# Changing an antibody Fv against an Acidobacteriota DNA ligase

The target was DNA ligase (ATP) from an Acidobacteriota bacterium.

Target sequence: MTHTCFVCGWSEPRGSRPFFAALLLGIPDEQGELRYVGRVASGFTDAQLGLVWKQLQALKSRTSPLAVIPETKERAHWVKPKLAVRVQFSGWMKDGRLRRPVFEGLEIDARRERAHKERSAIAADATRRD

Starting Fv, with its heavy chain (HC) and light chain (LC) each numbered sequentially: VH: QVQLQESGAEVMKPGASVKISCKATGYTFTSYYMEWMKQRPGGGLEYIGEIVPRNGDTYYNEKFKGKATFTADTSSNTAYMQLSSLTSEDSAVYYCARRGGSLGYWGQGTTLTVSS VL: DIELTQSPATLSVTPGDSVSLSCRASQSVDNALHWYQQKSHEPPRLLIKYASIRESGIPSRFSGSGSGTDFTLSINSVETEDFGMYFCGQLDSPPITFGGGTKLEIK

A model of the two together, with the target as the first chain:
């Protein structure tokens, strides 16, 4: 399964990994609010780590963009939710998080505009009767 | 239902300190930022800052550093803002609000009057 | 700090008129721009979130549009209960900032 997520932050790196240990991911809910869906720590090439890191530095924020502040064991560093990423995962956990997410790649800036439309469409769908 | 209940109106003298409370019900208090705003009569809204109730982390608008101090008591689901060294410029209505992606839930406001 | 400039400062209208309120940001806030209504002696009420998403319980005559720096709140066929103050607020970049407001008043 594959899903597009917004990067909402990163966690402190551990061991020899440079830049960050994981990306903290969010997906818009029915009201357009970003819901925490877990962290992705695998699937990055060395080049991708550096590229993502560079973009994260431009997006630093003191406060989380997530509607609900997640409990994290590692220190979290928040970013504006402007960076979209594609992740592969094996299913949804009971609490709505991604099971075993793996990074697949970055979205381009044109996808940022599509993501704005997705937030609005998700909110509109939430008002529709099933 | 989400509700934020602030403490009652205060009349204070210049130089004093005051502590305004904001009691949260209807949601998990530790999971959301609590924001504080100031509104002078006939004026716009000013952001004072915020607290993360789970761990006590705070952020203050530079304009209010040294004026406002935030705390939270997770056992009573209550956020507090203390205003120190009061002057007439501190006379305003003060709001707490729960932050998600927007400010959807506001307290009823606490009116502070500072007069000699 | 991101400045939000609202115009006009005052709108005097007759019930049934349709109006547009403007909010301009000093730099891009993407869609993290929200609209609030405030009546006398009441806290602000969230109307529109993320520029265009109507909050639950808000009448359909309210709508929002825009992204980046230019935003509009539209009220189609103003009702007497709509008179009061309207603020835009941005949550894209700390500190949170608000516009100076537009007063909607009866002509």
């Amino acid at each position: 399964m594959t899903h597009t997520c917004f990067v909402c932050g990163w966690s402190e790196p551990r061991g020899s990994r440079p830049f960050f240990a994981a990306l903290l991911l969010g997906i818009p809910d029915e009201q357009g609010e970003l819901r925490y869906v877990g962290r992705v720590a695998s699937g990055f090439t060395d080049a991708q780590l550096g590229l993502v890191w560079k973009q994260l530095q431009a997006l630093k924020s003191r406060t989380s963009p997530l509607a609900v502040i997640p409990e994290t064991k590692e220190r979290a560093h928040w970013v504006k939710p402007k960076l979209a990423v594609r992740v592969q995962f094996s299913g949804w956990m009971k609490d709505g998080r991604l099971r075993r997410p793996v990074f697949e790649g970055l979205e381009i800036d044109a996808r940022r505009e599509r993501a704005h439309k997705e937030r609005s469409a998700i909110a509109a769908d939430a008002t529709r009767r099933d | 239902q989400v509700q934020l209940q602030e403490s009652g109106a205060e009349v204070m003298k210049p130089g004093a300190s005051v502590k305004i409370s904001c009691k949260a019900t209807g949601y998990t208090f530790t999971s959301y930022y609590m924001e504080w705003m100031k509104q002078r009569p006939g004026g716009g809204l000013e952001y004072i800052g915020e607290i993360v109730p789970r761990n006590g982390d705070t952020y203050y608008n530079e304009k209010f550093k040294g004026k406002a101090t935030f705390t939270a008591d997770t056992s009573s689901n209550t956020a507090y803002m203390q205003l120190s060294s009061l002057t007439s410029e501190d006379s305003a209505v003060y709001y707490c609000a729960r932050r998600g992606g927007s400010l959807g839930y506001w307290g009823q406001g606490t009116t502070l009057t500072v007069s000699s | 700090d991101i400045e939000l400039t609202q115009s006009p400062a005052t709108l005097s209208v007759t019930p049934g008129d349709s109006v547009s309120l403007s909010c301009r940001a000093s730099q891009s806030v993407d869609n993290a721009l929200h609209w609030y209504q405030q009546k006398s002696h009441e806290p602000p009420r969230l109307l529109i979130k993320y520029a265009s998403i109507r909050e639950s319980g808000i009448p359909s005559r309210f709508s929002g549009s825009g992204s980046g720096t230019d935003f509009t709140l539209s009220i189609n066929s103003v009702e007497t209960e709509d008179f009061g103050m309207y603020f835009c607020g941005q949550l894209d970049s700390p500190p949170i900032t608000f516009g100076g407001g537009t007063k909607l008043e009866i002509k």

All structures and binding outcomes here were computed predictions, and none was measured in an experiment.

## Around target Gln31 and Glu33

The first design made the change HC S102R in CDR-H3, where the serine only grazed target Glu33. It underperformed the starting Fv in silico, so the start remained the incumbent, the best design so far. The arginine formed a salt bridge with target Glu33, but the pose shifted, and LC Asp30, Lys49 and Asp92 lost contacts with target Lys82, Gln31 and Lys80, respectively. Accommodating the long side chain probably cost more than the new charge pair returned.

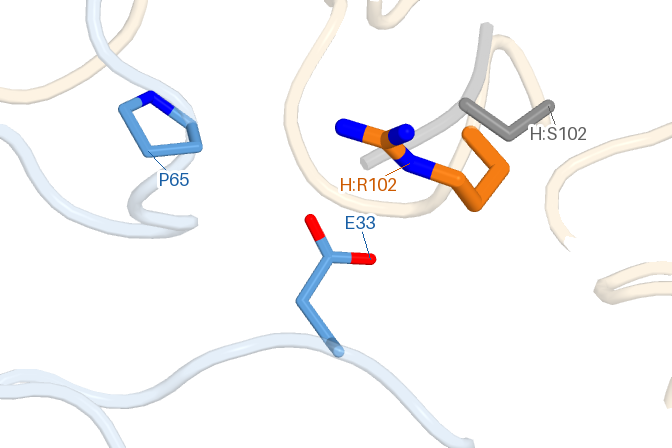
HC S102R beside target Glu33 and Pro65, with the old side chain in gray, the new one in orange and target residues in blue. Throughout, dashed lines are the polar contacts of just the one model drawn; the discussion ignores those that don't recur across predictions.

LC K49L changed a framework lysine that lay against target Gln31 and hydrogen-bonded to its backbone. This was predicted to diminish binding severely, and no reliable pose emerged. Leucine has neither a side-chain hydrogen bond donor nor a positive charge, so it may have been a poor match for this polar patch.

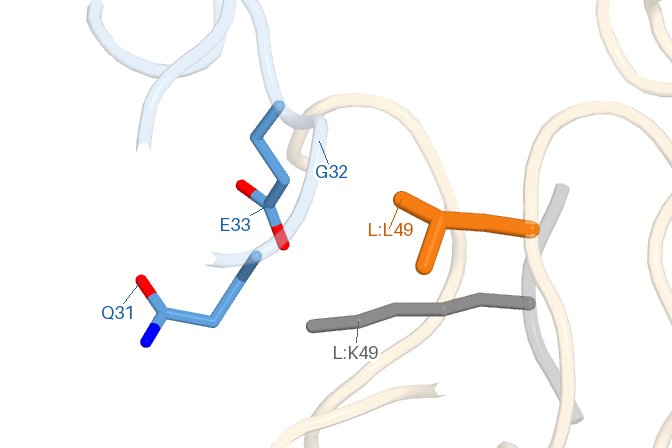
LC K49L with target Gln31, Gly32 and Glu33.

## The heavy chain along the target loop from Arg62 to Glu71

HC Arg99, in CDR-H3, made only glancing contact with target Thr63, Ser64 and Ala67. Changing it with R99T was expected to reduce affinity sharply, and the complex could not be modelled with confidence. Such light contacts did not explain so large a loss. The arginine may have helped hold CDR-H3 in shape.

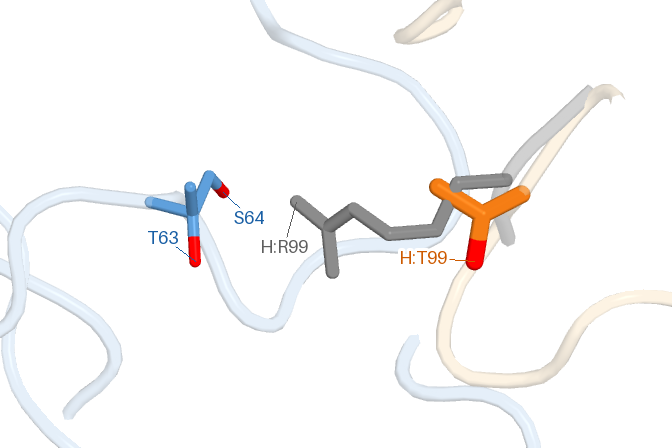
HC R99T with target Thr63 and Ser64.

HC Y33N replaced a CDR-H1 tyrosine that rested against target Thr63, Ser64 and Ile69 and hydrogen-bonded to the Ser64 backbone. The design underperformed the incumbent by a wide margin in silico and gave no trustworthy pose. Asparagine can form hydrogen bonds too, but it probably lacked the reach and broad surface of the ring.

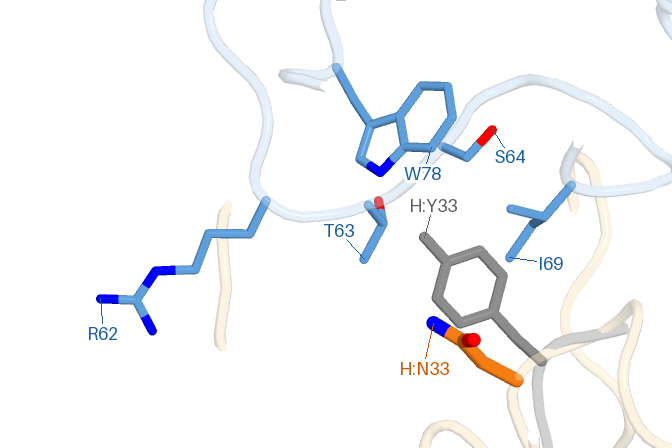
HC Y33N with target Arg62, Thr63, Ser64, Ile69 and Trp78.

Next door, HC Y32F removed the hydroxyl from a ring that leaned on target Ala67 and Val68. Predicted binding was essentially unchanged, and the incumbent stayed. Phenylalanine kept the same contacts, suggesting that the ring did the work against these nonpolar residues and the hydroxyl added little.

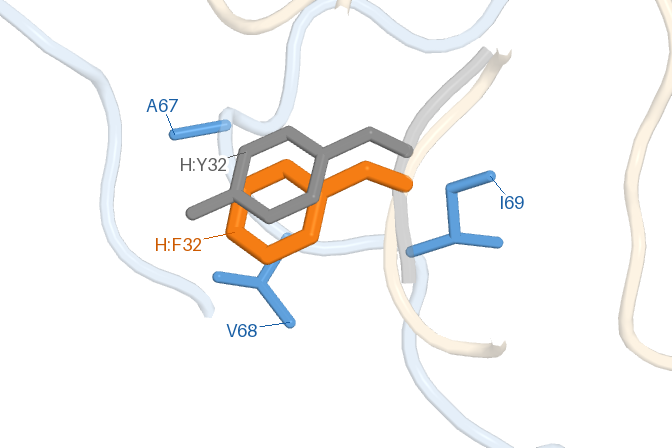
HC Y32F with target Ala67, Val68 and Ile69.

In CDR-H2, HC R54H changed an arginine that hydrogen-bonded to the backbone of target Ile69 and lay along target Glu71, forming a salt bridge with it. The change was expected to reduce affinity greatly. Histidine made no lasting contact with the target, although LC Ile53 picked up one with target Gln31. Being shorter and mostly neutral, histidine probably could neither reach the backbone nor pair with the carboxylate.

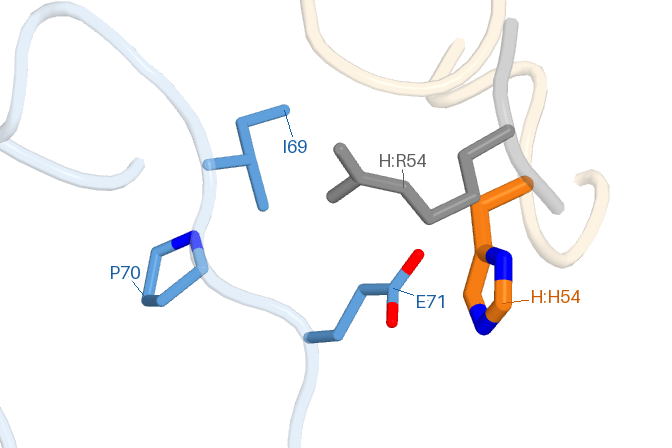
HC R54H with target Ile69, Pro70 and Glu71.

HC Y33L put an aliphatic side chain in place of the tyrosine that covered target Thr63, Ser64 and Ile69. It was predicted to diminish binding drastically, leaving no dependable placement for the Fv. Hydrophobic character alone was apparently not enough, since leucine offers neither a flat ring nor a hydroxyl for the target Ser64 backbone.

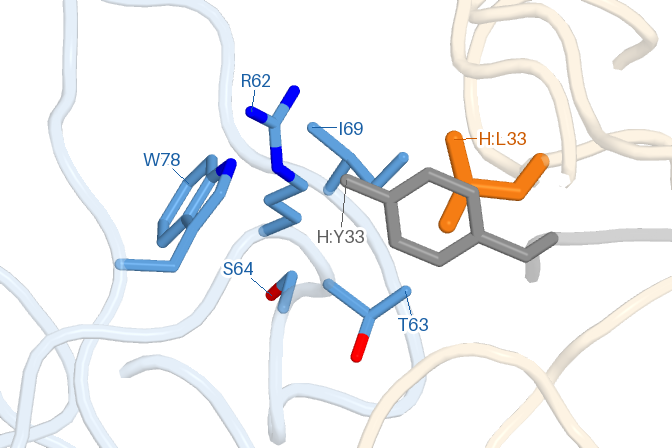
HC Y33L with target Arg62, Thr63, Ser64, Ile69 and Trp78.

## The light-chain CDRs and the heavy-chain loop contacts

LC P94D changed a CDR-L3 proline that had no persistent contact with the target. This design outperformed the starting Fv in silico and became the incumbent, so later designs carried the change. The aspartate formed a salt bridge with target Arg62.

Other contacts rearranged as well. HC Arg99 settled against target Thr63 and came close to the like-charged target Arg62, while LC Ile53 met target Gln31. HC Tyr32 lost its contact with target Ala67, and LC Lys49 and Ser93 lost their hydrogen bonds to target Gln31 and Lys80. The new charge pair probably outweighed these losses, and it may also have eased the repulsion between the arginines.

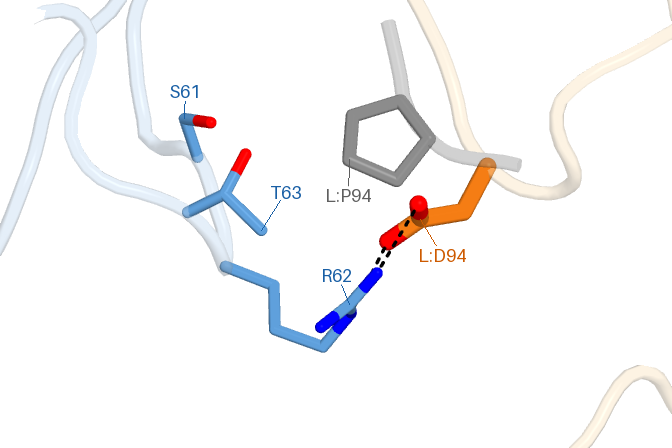
LC P94D with target Ser61, Arg62 and Thr63.

HC R54L replaced the arginine that, in the new incumbent, still hydrogen-bonded to the target Ile69 backbone and lay against target Glu71. It was expected to reduce affinity. Leucine merely brushed target Glu71, and the hydrogen bond was gone. Together with the histidine result, this suggested that the site suited a long, positively charged hydrogen bond donor.

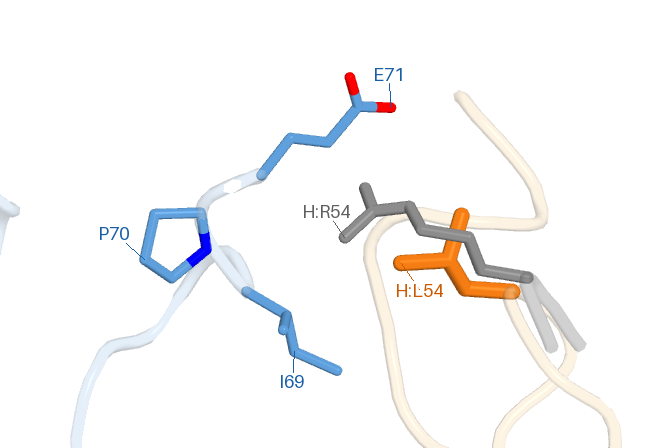
HC R54L with target Ile69, Pro70 and Glu71.

LC A32Y placed a large ring in CDR-L1, where alanine had made no regular contact with the target. The design performed on a par with the incumbent in silico and was not kept. The tyrosine only skimmed target Pro81, probably burying too little surface to matter.

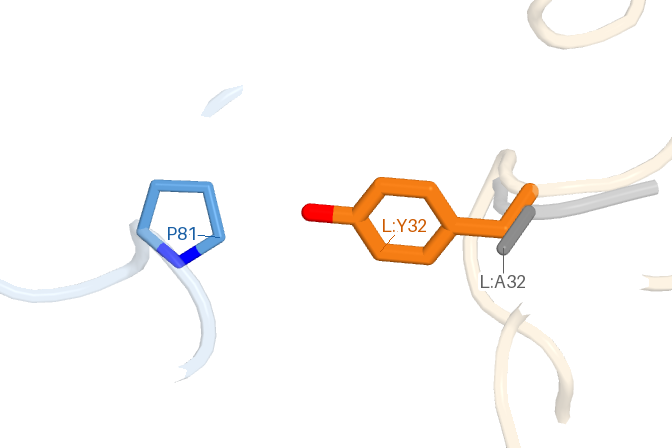
LC A32Y with target Pro81.

HC Y33D exchanged the tyrosine on target Thr63, Ser64 and Ile69 for a short acid. This was predicted to diminish binding heavily. The aspartate kept only faint contact with target Thr63 and Ile69 and lost the hydrogen bond to target Ser64. The pose shifted, and LC Ser93 regained its hydrogen bond to target Lys80. Because asparagine, leucine and aspartate all fared so poorly, the likeliest common cause was loss of the tyrosine's combined packing and hydrogen bonding.

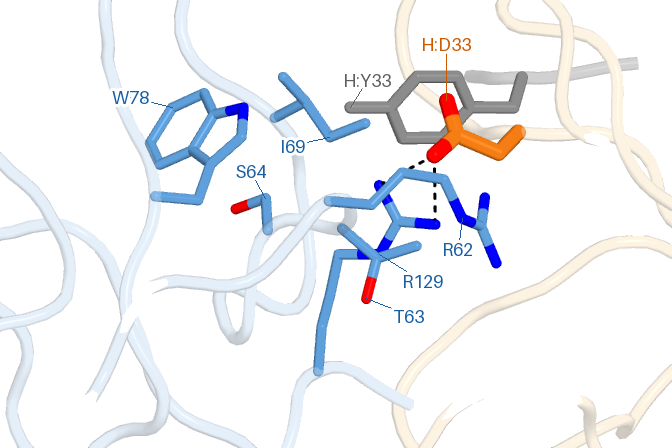
HC Y33D with target residues including Arg62, Thr63, Ser64 and Ile69.

LC R54Y changed a CDR-L2 arginine that had only marginal contact with target Gln31. It was expected to leave affinity about the same, and the incumbent stood. The tyrosine found no stable partner on the target, so this position seemed peripheral with either side chain.

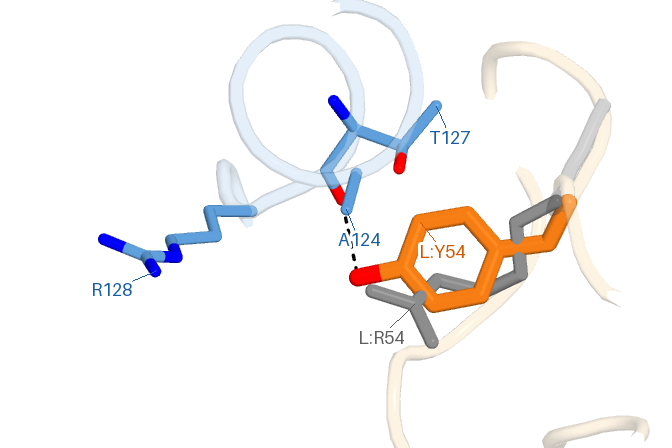
LC R54Y, with the old binder laid onto the new pose, near target Ala124, Thr127 and Arg128.

## CDR-H3 and neighboring CDR-H1

HC L103I swapped a CDR-H3 leucine with no sustained target contact for its isomer. The change was predicted to boost binding, and this design became the incumbent. Isoleucine did not engage the target either, but contacts around it changed. HC Ser102 gained a hydrogen bond to target Glu33 as the HC Gly101 backbone lost its own. LC Lys49 recovered its hydrogen bond to the target Gln31 backbone and came to rest against target Glu33, while LC Ile53 lost contact with target Gln31.

The effect was presumably indirect. Isoleucine branches closer to the backbone than leucine, which may have adjusted how CDR-H3 and the adjacent light chain met the target.

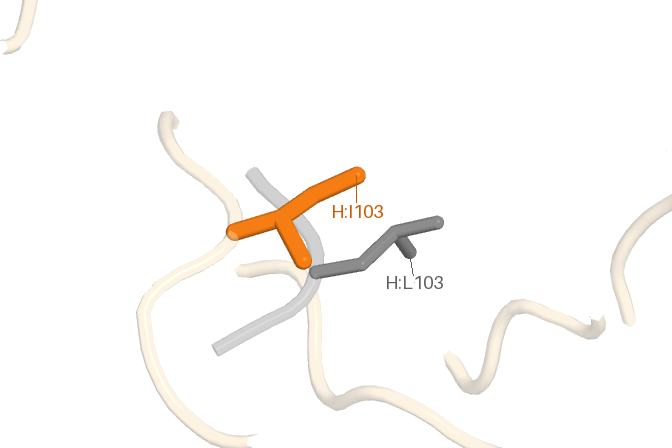
HC L103I, with no target residue close enough to be drawn.

HC S31N changed a CDR-H1 serine whose backbone hydrogen-bonded to the backbone of target Ile69. The design roughly matched the incumbent in silico and was not carried forward. Asparagine preserved that bond and added contact with target Val68, to no evident benefit. A bond between main chains can survive a side-chain swap, which probably explained the tolerance.

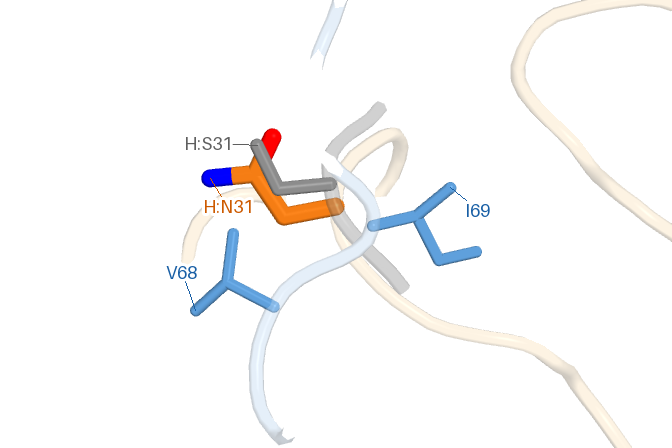
HC S31N with target Val68 and Ile69.

HC G100S added a small polar side chain to a CDR-H3 glycine that lightly touched target Glu33, Leu66 and Ala67. It was expected to reduce affinity. Serine sat against target Ala67, while LC Ile53 lost its contact with target Gly32. The loop may have needed glycine's small size or its freedom to adopt unusual backbone angles.

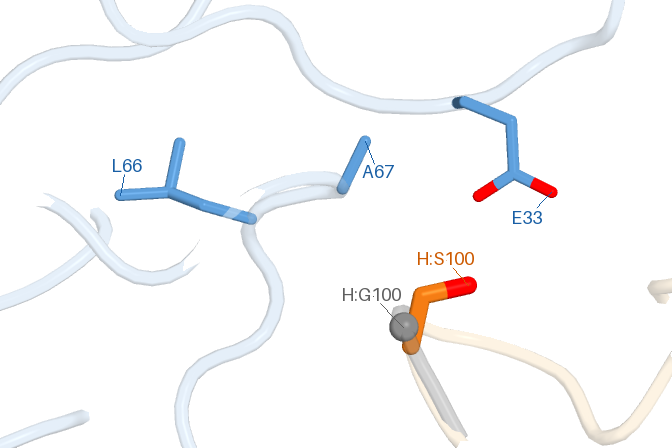
HC G100S with target Glu33, Leu66 and Ala67.

HC G100A added just a methyl group to the same glycine beside target Glu33, Leu66 and Ala67. This design underperformed the incumbent in silico. Alanine also rested on target Ala67, with no contacts lost elsewhere, so the contacts alone did not account for the result. That both a polar and a nonpolar side chain lost ground pointed to a constraint on space or backbone shape.

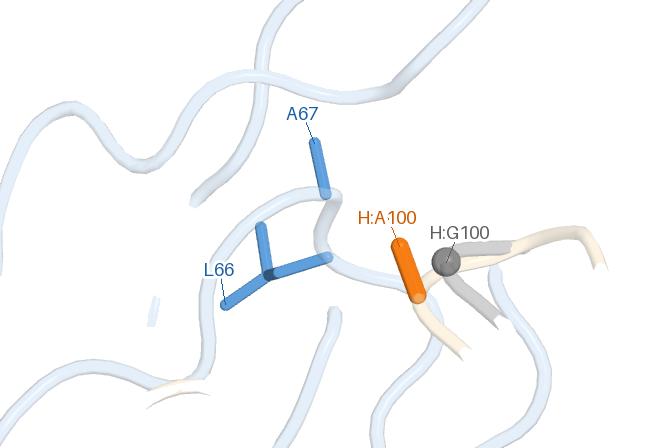
HC G100A with target Leu66 and Ala67.

## The interface as a whole

The best design overall carried LC P94D and HC L103I. It far outperformed the starting Fv in silico, and its interface was predicted with confidence.

Final sequence: VH: QVQLQESGAEVMKPGASVKISCKATGYTFTSYYMEWMKQRPGGGLEYIGEIVPRNGDTYYNEKFKGKATFTADTSSNTAYMQLSSLTSEDSAVYYCARRGGSIGYWGQGTTLTVSS VL: DIELTQSPATLSVTPGDSVSLSCRASQSVDNALHWYQQKSHEPPRLLIKYASIRESGIPSRFSGSGSGTDFTLSINSVETEDFGMYFCGQLDSDPITFGGGTKLEIK

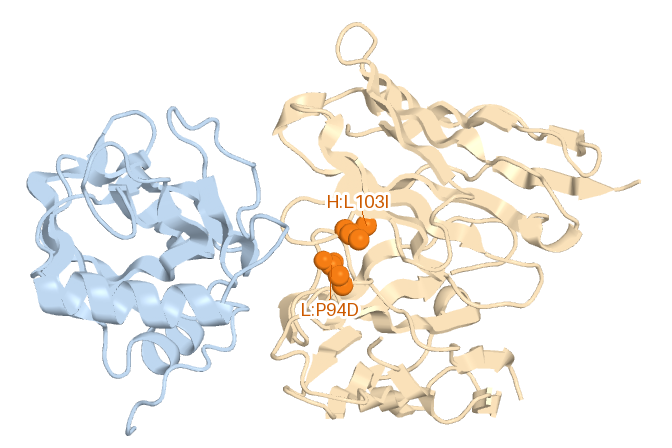
The whole final complex, with the target in pale blue, the binder in pale orange and the side chains that differ from the start as orange spheres.

The predictions favored a binder that held the target loop from Arg62 to Glu71 through both its backbone and its side chains. That meant tyrosine at HC 33, to cover target Thr63, Ser64 and Ile69, and arginine at HC 54, to reach the backbone of target Ile69 and Pro70 and lie along Glu71. Either tyrosine or phenylalanine served at HC 32 against target Val68, and either serine or asparagine at HC 31.

They also favored acids facing the target's basic residues, most clearly aspartate at LC 94 opposite target Arg62. In the final model HC Glu50 paired with that arginine too, and LC Asp92 and Asp30 paired with target Lys80 and Lys82, though these positions were never varied. Target Glu33 was met by polar groups from HC Ser102, LC Tyr50 and LC Lys49, the lysine forming a salt bridge. Within CDR-H3, the preferred residues were arginine at HC 99, glycine at HC 100 and isoleucine at HC 103, possibly for the loop shape they supported.

On these predictions, the changes to avoid were smaller nonaromatic residues at HC 33, shorter uncharged ones at HC 54, HC 99 or LC 49, even a small side chain at HC 100, and a bulky arginine at HC 102, whose salt bridge came at the expense of contacts elsewhere.